# Designing a minibinder against ribosomal silencing factor RsfS

The target is ribosomal silencing factor RsfS from Proteinivoraceae.

Target sequence: MEILQLTQTITKAIDDKKGEDIKILDLQGLTEIADYFIIATGNTQSHLKSICDFIEEKVKEKGITPIRIQGYDEAVWIVIDYGDIVVHLFNPEAREYYQLEKFWRNAKNIGIMSS

Starting binder sequence: GPSPEEEIEEFVERLAEEVAAGRIEPGEAMSRLQFKIFEVAGDDSKLYDELTEEGMKELKEKLEELERQ

Backbone model:
């Protein structure tokens, strides 16, 4: 499956489960950690787990399983690692507190310095 | 060797120093810490949650302190 097609599958799954404030960060050329981050908000612990489970289900229908899922039990900040795509699901308080997207929007030329 | 908590604390200190020096961006530091916590915690999801709560909070606070300077 193409990386952009996988990105679309994941974002649609999030939207279908009423995940909010979906943002995609394009990290290509900035880091080797991943090509894309997908960031979204779920309102409760059970909502976040439901979004995570649905992403897994829809992506598995395409023959793909995550390398790892972290933070599922507390469901404050769930990370679903598909390698080139990393999904970040936050509760509202954690999203505002950590501001992951803000810290990446101001990234300097990190990926090029490695070359 | 150091405990998991000590490993993460030391790594957070190193990441904060790298950001302060302008060698990596704050977002890179947060992402690298997340991978480090994953590596250190292994299959222990309770440990992962504990290290994330403590380590990511510490790093985030250090990064915000750097922004104010």
């Amino acid at each position: 499956m193409e990386i952009l097609q996988l990105t679309q599958t994941i974002t649609k799954a999030i939207d279908d489960k009423k995940g909010e404030d979906i943002k995609i960060l394009d990290l290509q050329g900035l880091t080797e950690i991943a090509d894309y981050f997908i960031i979204a908000t779920g309102n409760t612990q059970s909502h976040l787990k439901s979004i995570c489970d649905f992403i897994e289900e829809k992506v598995k229908e395409k023959g793909i399983t995550p390398i790892r899922i972290q933070g599922y039990d507390e469901a404050v900040w769930i990370v679903i690692d598909y390698g080139d795509i990393v999904v970040h699901l936050f509760n509202p308080e954690a999203r505002e507190y950590y501001q992951l997207e803000k810290f990446w929007r101001n990234a300097k030329n990190i990926g090029i310095m490695s070359s | 060797g150091p405990s998991p908590e000590e490993e993460i604390e030391e790594f957070v200190e190193r990441l904060a120093e790298e950001v302060a020096a302008g060698r990596i961006e704050p977002g890179e530091a947060m992402s690298r810490l997340q991978f480090k916590i994953f590596e250190v915690a292994g299959d222990d999801s309770k440990l992962y949650d504990e290290l994330t709560e403590e380590g990511m909070k510490e790093l985030k606070e250090k990064l915000e302190e750097l922004e104010r300077q």

All structures and binding outcomes here are computational predictions, and none has been measured.

## 1. Binder positions 25, 31, 48 and 53

Changing glutamate 25 to arginine, serine 31 to alanine, tyrosine 48 to aspartate and glutamate 53 to lysine gives a variant expected to bind far less avidly than the starting design, which remains the baseline. No reliable bound structure emerges. Alanine cannot make Ser31's side-chain hydrogen bond to target Trp104, and aspartate lacks the ring that Tyr48 lays against target Gln70 and Gly71. Either loss may matter, whereas Glu25 and Glu53 only graze the target.

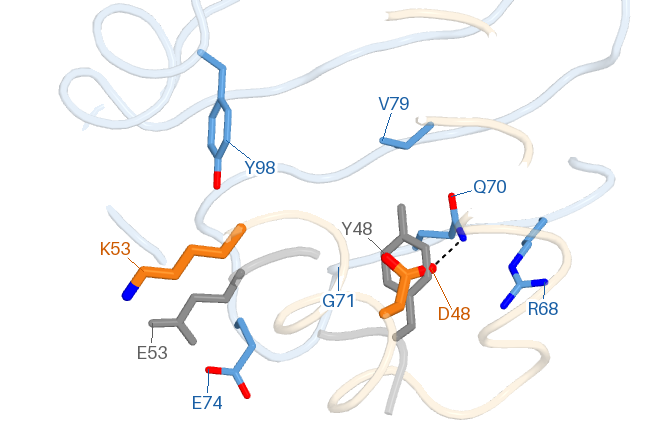
Tyrosine 48 to aspartate and glutamate 53 to lysine, with old side chains gray, new ones orange, and target residues including Gln70, Gly71 and Tyr98 blue. Dashes in these pictures mark polar contacts in a single prediction; the discussion ignores those that don't recur across predictions.

## 2. Binder positions 26, 28, 49 and 60

Changing proline 26 to isoleucine, glutamate 28 to valine, aspartate 49 to methionine and lysine 60 to isoleucine is predicted to reduce affinity sharply. The variant cannot be placed with confidence, so the cause is uncertain. Plausible costs include Pro26's packing against target Phe103, Glu28's hydrogen bond to target Thr31, and Lys60's hydrogen bond to the backbone of target Tyr97.

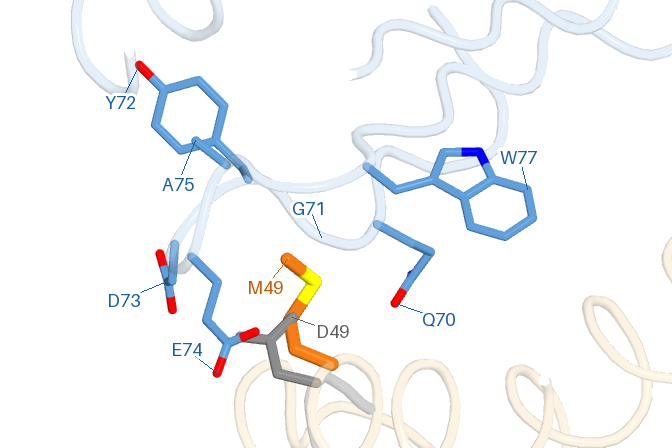
Aspartate 49 to methionine, overlaid on the baseline pose near target Asp73 and Glu74.

## 3. Binder position 27

With glycine 27 changed to tyrosine, computed affinity declines steeply relative to the baseline, and no dependable pose is found. Gly27 lies close enough for its backbone to hydrogen-bond with target Phe103 and Trp104. So near an approach probably leaves no room for an aromatic ring.

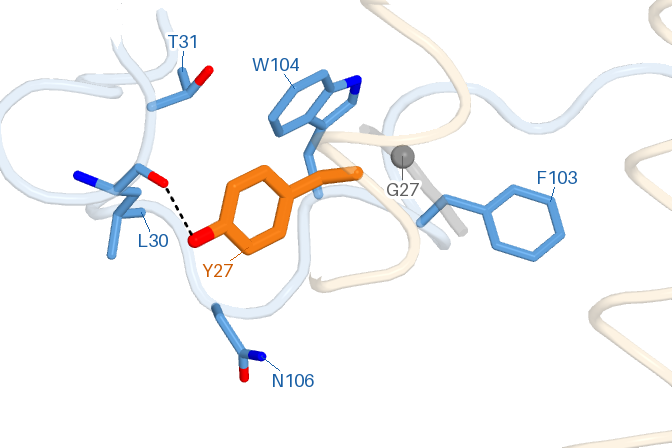
Glycine 27 to tyrosine, beside target Phe103 and Trp104.

## 4. Binder positions 38, 48 and 57

The variant changing phenylalanine 38 to asparagine, tyrosine 48 to asparagine and lysine 57 to arginine is expected to bind less avidly than the baseline. Asn38 still meets target Arg68 and hydrogen-bonds to Gln70, while Arg57 preserves the contact with target Tyr97. Asn48, however, scarcely reaches target Gln70. The new hydrogen bond apparently fails to repay the lost aromatic packing.

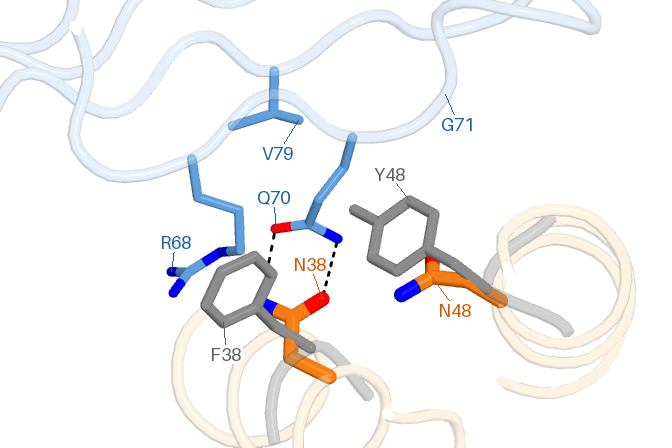
Phenylalanine 38 and tyrosine 48 to asparagine, near target Arg68, Gln70 and Gly71.

## 5. Binder positions 25, 27, 30 and 56

Changing glutamate 25 to isoleucine, glycine 27 to tyrosine, methionine 30 to valine and methionine 56 to leucine greatly reduces predicted affinity. No convincing complex forms, which Tyr27 alone could explain, as variant 3 shows. Little can therefore be learned about Met30, normally against target Leu100 and Phe103, or Met56, normally against target Trp77 and Tyr98.

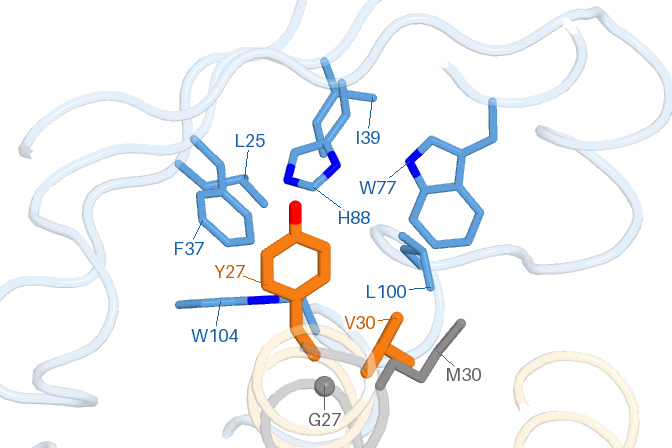
Glycine 27 to tyrosine and methionine 30 to valine, near target Trp77, Leu100 and Trp104.

## 6. Binder positions 25, 48 and 49

On changing glutamate 25 to isoleucine, tyrosine 48 to alanine and aspartate 49 to glutamate, modelled affinity falls below the baseline. Ile25 gains packing against target Trp104, but Ala48 keeps only target Gln70 and loses Gly71. Glu49 still holds a negative charge beside target Glu74. The missing ring is a likely cost, although it is not tested alone here.

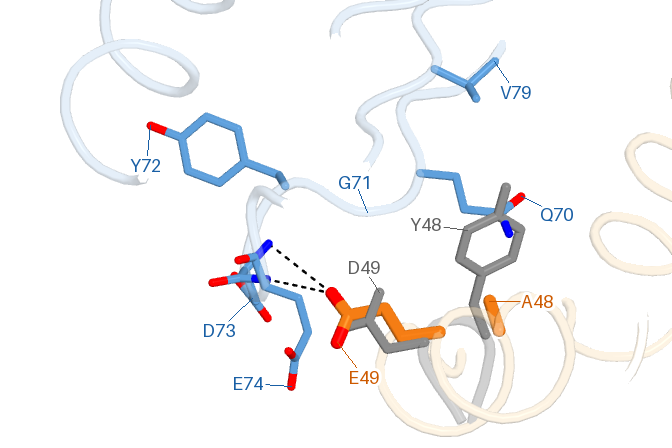
Aspartate 49 to glutamate and tyrosine 48 to alanine, near target Gln70, Gly71 and Glu74.

## 7. Binder positions 38, 45, 48 and 67

The variant changing phenylalanine 38 to tryptophan, serine 45 to tyrosine, tyrosine 48 to valine and glutamate 67 to glutamine is predicted to bind much less avidly. Without a trustworthy pose, explanations are tentative. The larger rings may crowd target Arg68, Gln70 and Asp73, while the binder gives up both the Tyr48 ring and Glu67's salt bridge to target Lys102.

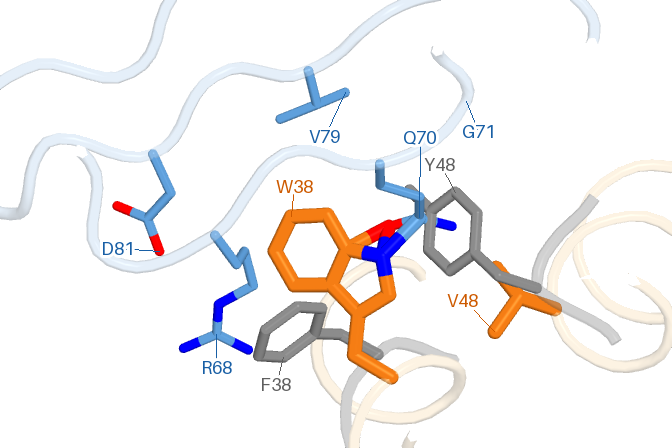
Phenylalanine 38 to tryptophan and tyrosine 48 to valine, near target Arg68, Gln70 and Gly71.

## 8. Binder position 31

Changing serine 31 to glutamine greatly enhances predicted affinity, and this variant becomes the baseline. Serine touches target Ile33 and hydrogen-bonds to Trp104. The longer glutamine packs against both Ile33 and Phe37 of the target and bonds to His88 instead. It seems to suit a site with nonpolar sides and a polar partner further away.

Nearby binder residues also gain contacts: Glu25 with target Trp104, Phe35 with target Asp81, and Gln34 through a backbone hydrogen bond with target Gln70.

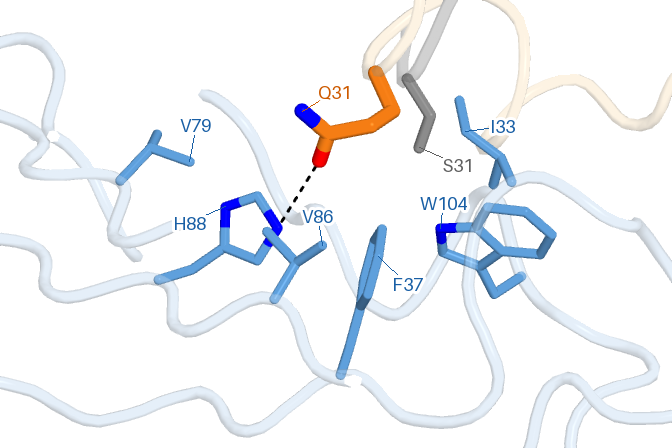
Serine 31 to glutamine, among target Ile33, Phe37, His88 and Trp104.

## 9. Binder positions 25, 34 and 35

After changing glutamate 25 to aspartate, glutamine 34 to histidine and phenylalanine 35 to arginine, computed affinity drops far below the new baseline. Asp25 and His34 retain their predecessors' contacts. Arg35 forms a salt bridge with target Asp81 but also approaches the positive charge of target Arg68, and Gln31 loses its bond to target His88. The repulsion and the lost bond may outweigh the new ion pair.

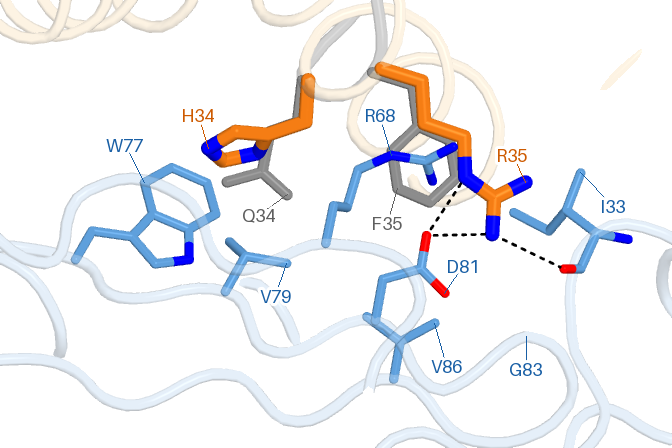
Phenylalanine 35 to arginine and glutamine 34 to histidine, near target Arg68, Trp77 and Asp81.

## 10. Binder positions 25, 31, 34 and 58

The variant changing glutamate 25 to isoleucine, glutamine 31 to methionine, glutamine 34 to leucine and glutamate 58 to arginine is expected to bind far less avidly. Met31 still meets target Phe37 but loses Ile33 and the His88 hydrogen bond, suggesting that length alone is insufficient here. Other losses may contribute: Ile25 leaves target Trp104, and Phe35 leaves target Arg68 and Asp81. Position 58 makes no lasting contact in either form.

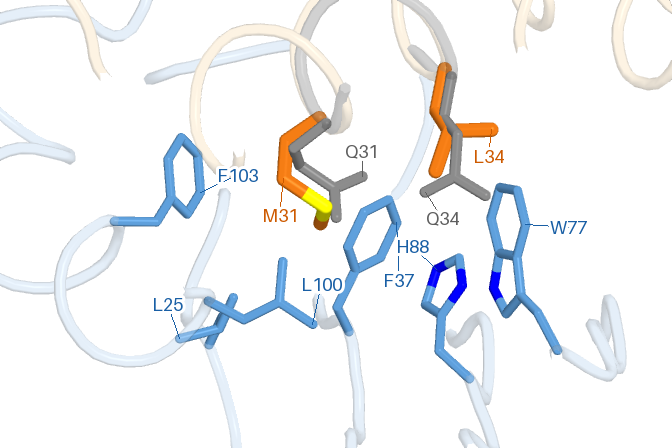
Glutamine 31 to methionine and glutamine 34 to leucine near target Phe37, Trp77 and His88, with the old binder overlaid on the new pose.

## 11. Binder position 48

Changing tyrosine 48 to glutamine strongly reduces predicted affinity. In this baseline, Tyr48 rests on target Gln70 and Gly71 and hydrogen-bonds to Gln70, whereas glutamine only brushes them. New contacts from binder Gln34 to target Gln70 and Val79 do not compensate. A flat ring probably covers the exposed backbone around a glycine better than a flexible chain does.

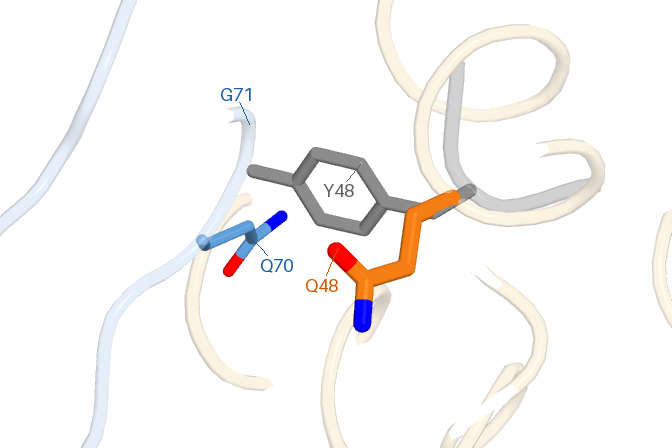
Tyrosine 48 to glutamine, beside target Gln70 and Gly71.

## 12. Binder positions 34, 35, 49 and 52

On changing glutamine 34 to leucine, phenylalanine 35 to tyrosine, aspartate 49 to phenylalanine and threonine 52 to isoleucine, modelled affinity improves, and all four changes enter the baseline. Leu34 adds nonpolar packing against target Val79 while keeping Trp77. Tyr35 gives up target Ile33 but hydrogen-bonds to Asp81 without bringing a charge near Arg68.

Phe49 removes a like-charge pairing with target Glu74 and lies against both Glu74 and Val76. Position 52 still only skims target Tyr98. The first three changes all make chemical sense, but their contributions cannot be separated.

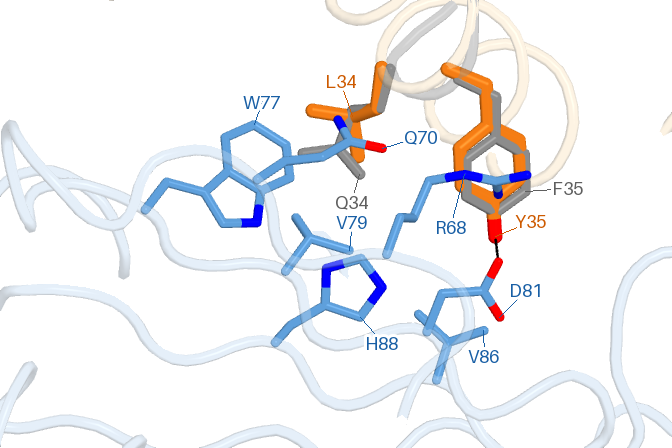
Phenylalanine 35 to tyrosine and glutamine 34 to leucine, near target Arg68, Trp77, Val79 and Asp81.

## 13. Binder positions 13, 25 and 49

The variant changing glutamate 13 to aspartate, glutamate 25 to isoleucine and phenylalanine 49 to histidine is predicted to bind about as well as the baseline, and is not kept. Position 13 lies outside the interface, and Ile25 meets target Trp104 as glutamate does. His49 keeps target Glu74 but loses Val76. Elsewhere, Glu28 gains packing against target Thr31 and Tyr35 loses it against target Asp81, so small effects may cancel.

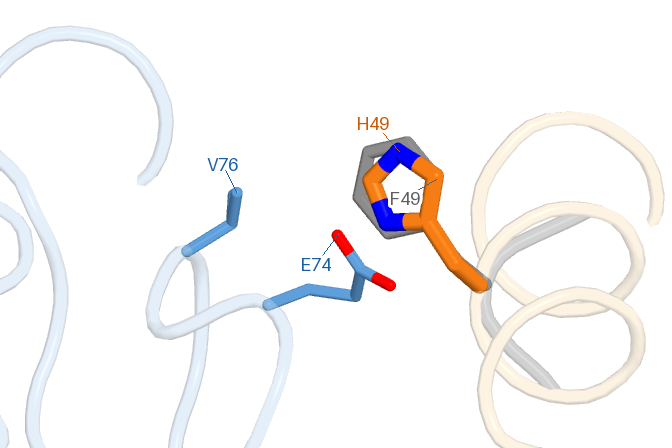
Phenylalanine 49 to histidine, beside target Glu74 and Val76.

## 14. Binder positions 28, 57 and 67

Changing glutamate 28 to aspartate, lysine 57 to arginine and glutamate 67 to asparagine sharply reduces predicted affinity. Asp28 retains target Thr31, Ile33 and Trp104, and position 57 remains marginal. The clearest loss is Glu67's salt bridge to target Lys102, though the contacts may not fully explain so large a decline.

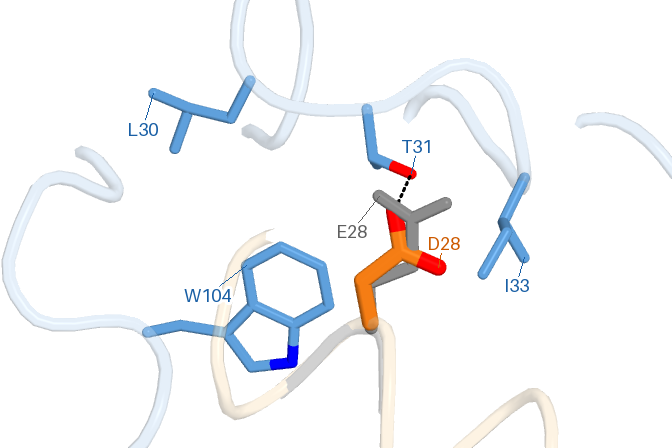
Glutamate 28 to aspartate, near target Thr31, Ile33 and Trp104.

## 15. Binder positions 25, 34, 38 and 60

After changing glutamate 25 to aspartate, leucine 34 to histidine, phenylalanine 38 to tyrosine and lysine 60 to arginine, computed affinity falls far below the baseline. The binding mode is unresolved, so no single change can be blamed. Histidine may fit target Trp77 and Val79 less well than leucine, and even a conservative arginine could disturb Lys60's fit among target Tyr97, Tyr98 and Phe103.

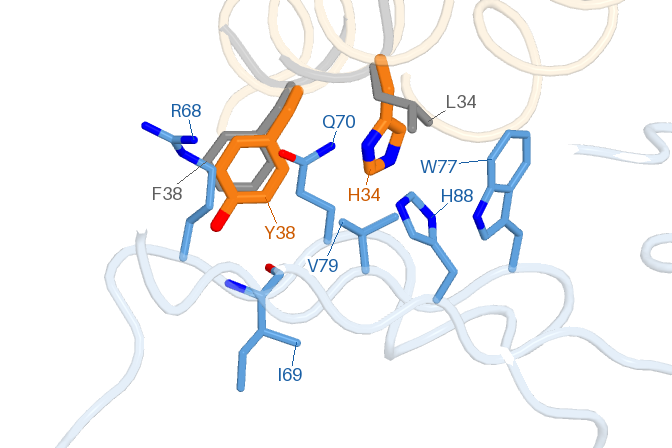
Phenylalanine 38 to tyrosine and leucine 34 to histidine, overlaid on the baseline pose near target Arg68, Gln70 and Trp77.

## 16. Binder position 48

The tyrosine 48 to glutamate variant is expected to bind less avidly than the baseline. Glu48 hardly reaches target Gln70 and Gly71, and the hydrogen bond disappears. Leu34 also loses its contacts with target Gln70 and Val79, suggesting that the tyrosine helps seat the neighbouring helix.

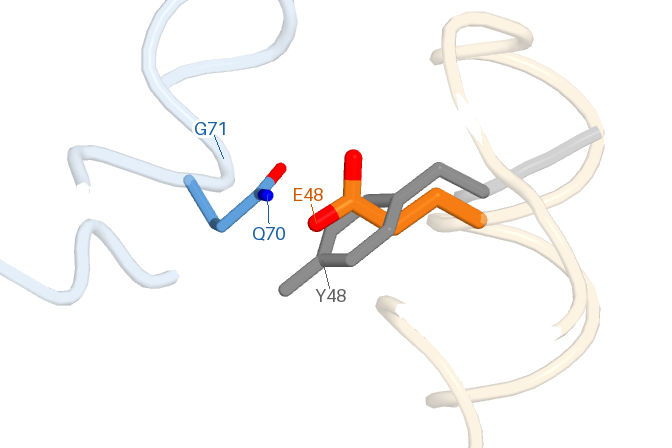
Tyrosine 48 to glutamate, beside target Gln70 and Gly71.

## 17. Binder positions 13, 25 and 33

Changing glutamate 13 to aspartate, glutamate 25 to isoleucine and leucine 33 to glycine enhances predicted affinity, and all three changes are kept. Ile25 stays against target Trp104, while positions 13 and 33 make no lasting target contact. Glu28 and Lys57 gain packing against target Thr31 and Tyr97, respectively, and Tyr35 loses it against target Asp81.

Variant 13 shares the first two changes, so either Gly33 helps indirectly or His49 masks a benefit there. The contacts do not settle which.

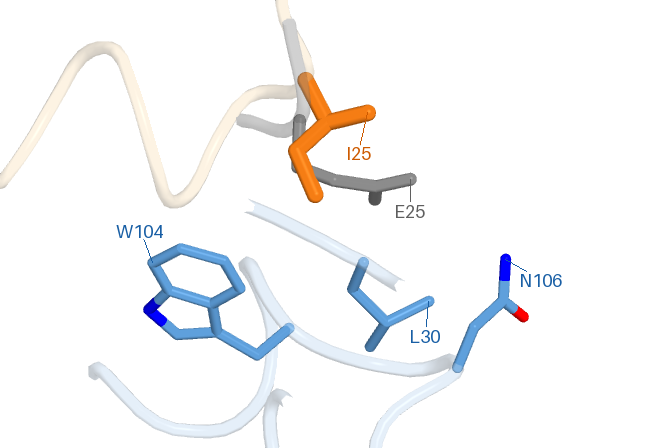
Glutamate 25 to isoleucine, near target Leu30, Trp104 and Asn106.

## The final design and what RsfS favors

Variant 17 is the best design overall, with a confidently modelled interface and predicted binding far stronger than at the start. It carries Asp13, Ile25, Gln31, Gly33, Leu34, Tyr35, Phe49 and Ile52.

Final binder sequence: GPSPEEEIEEFVDRLAEEVAAGRIIPGEAMQRGLYKIFEVAGDDSKLYFELIEEGMKELKEKLEELERQ

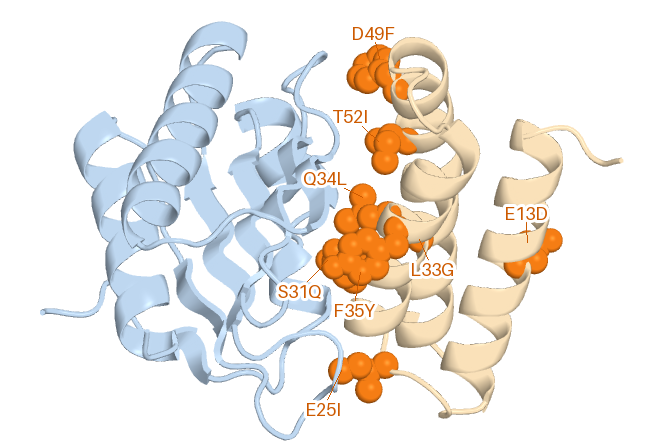
The final complex, with the target pale blue, the binder pale orange, and side chains that differ from the start as orange spheres.

The predictions favor an interface carried by the binder's second and third helices. Single changes give the firmest lessons: glycine at 27 for a close approach to target Phe103, glutamine at 31 to reach target Phe37 and His88, and tyrosine at 48 to cover target Gln70 and Gly71.

Grouped changes suggest a nonpolar residue at 34 for target Trp77 and Val79, a neutral aromatic hydrogen-bond donor at 35 for target Asp81, and an uncharged residue at 49 beside target Glu74. More tentatively, they support keeping Phe38 against target Arg68, and Glu67 near a target cation, which is Arg105 in the final model. Met30, Met56 and Lys60 supply long side chains to the target's aromatic patch of Trp77, Tyr97, Tyr98 and Phe103.

The predictions disfavor bulk at 27 and loss of the ring at 48. Less certainly, they argue against a nonpolar residue at 31 and a positive charge at 35.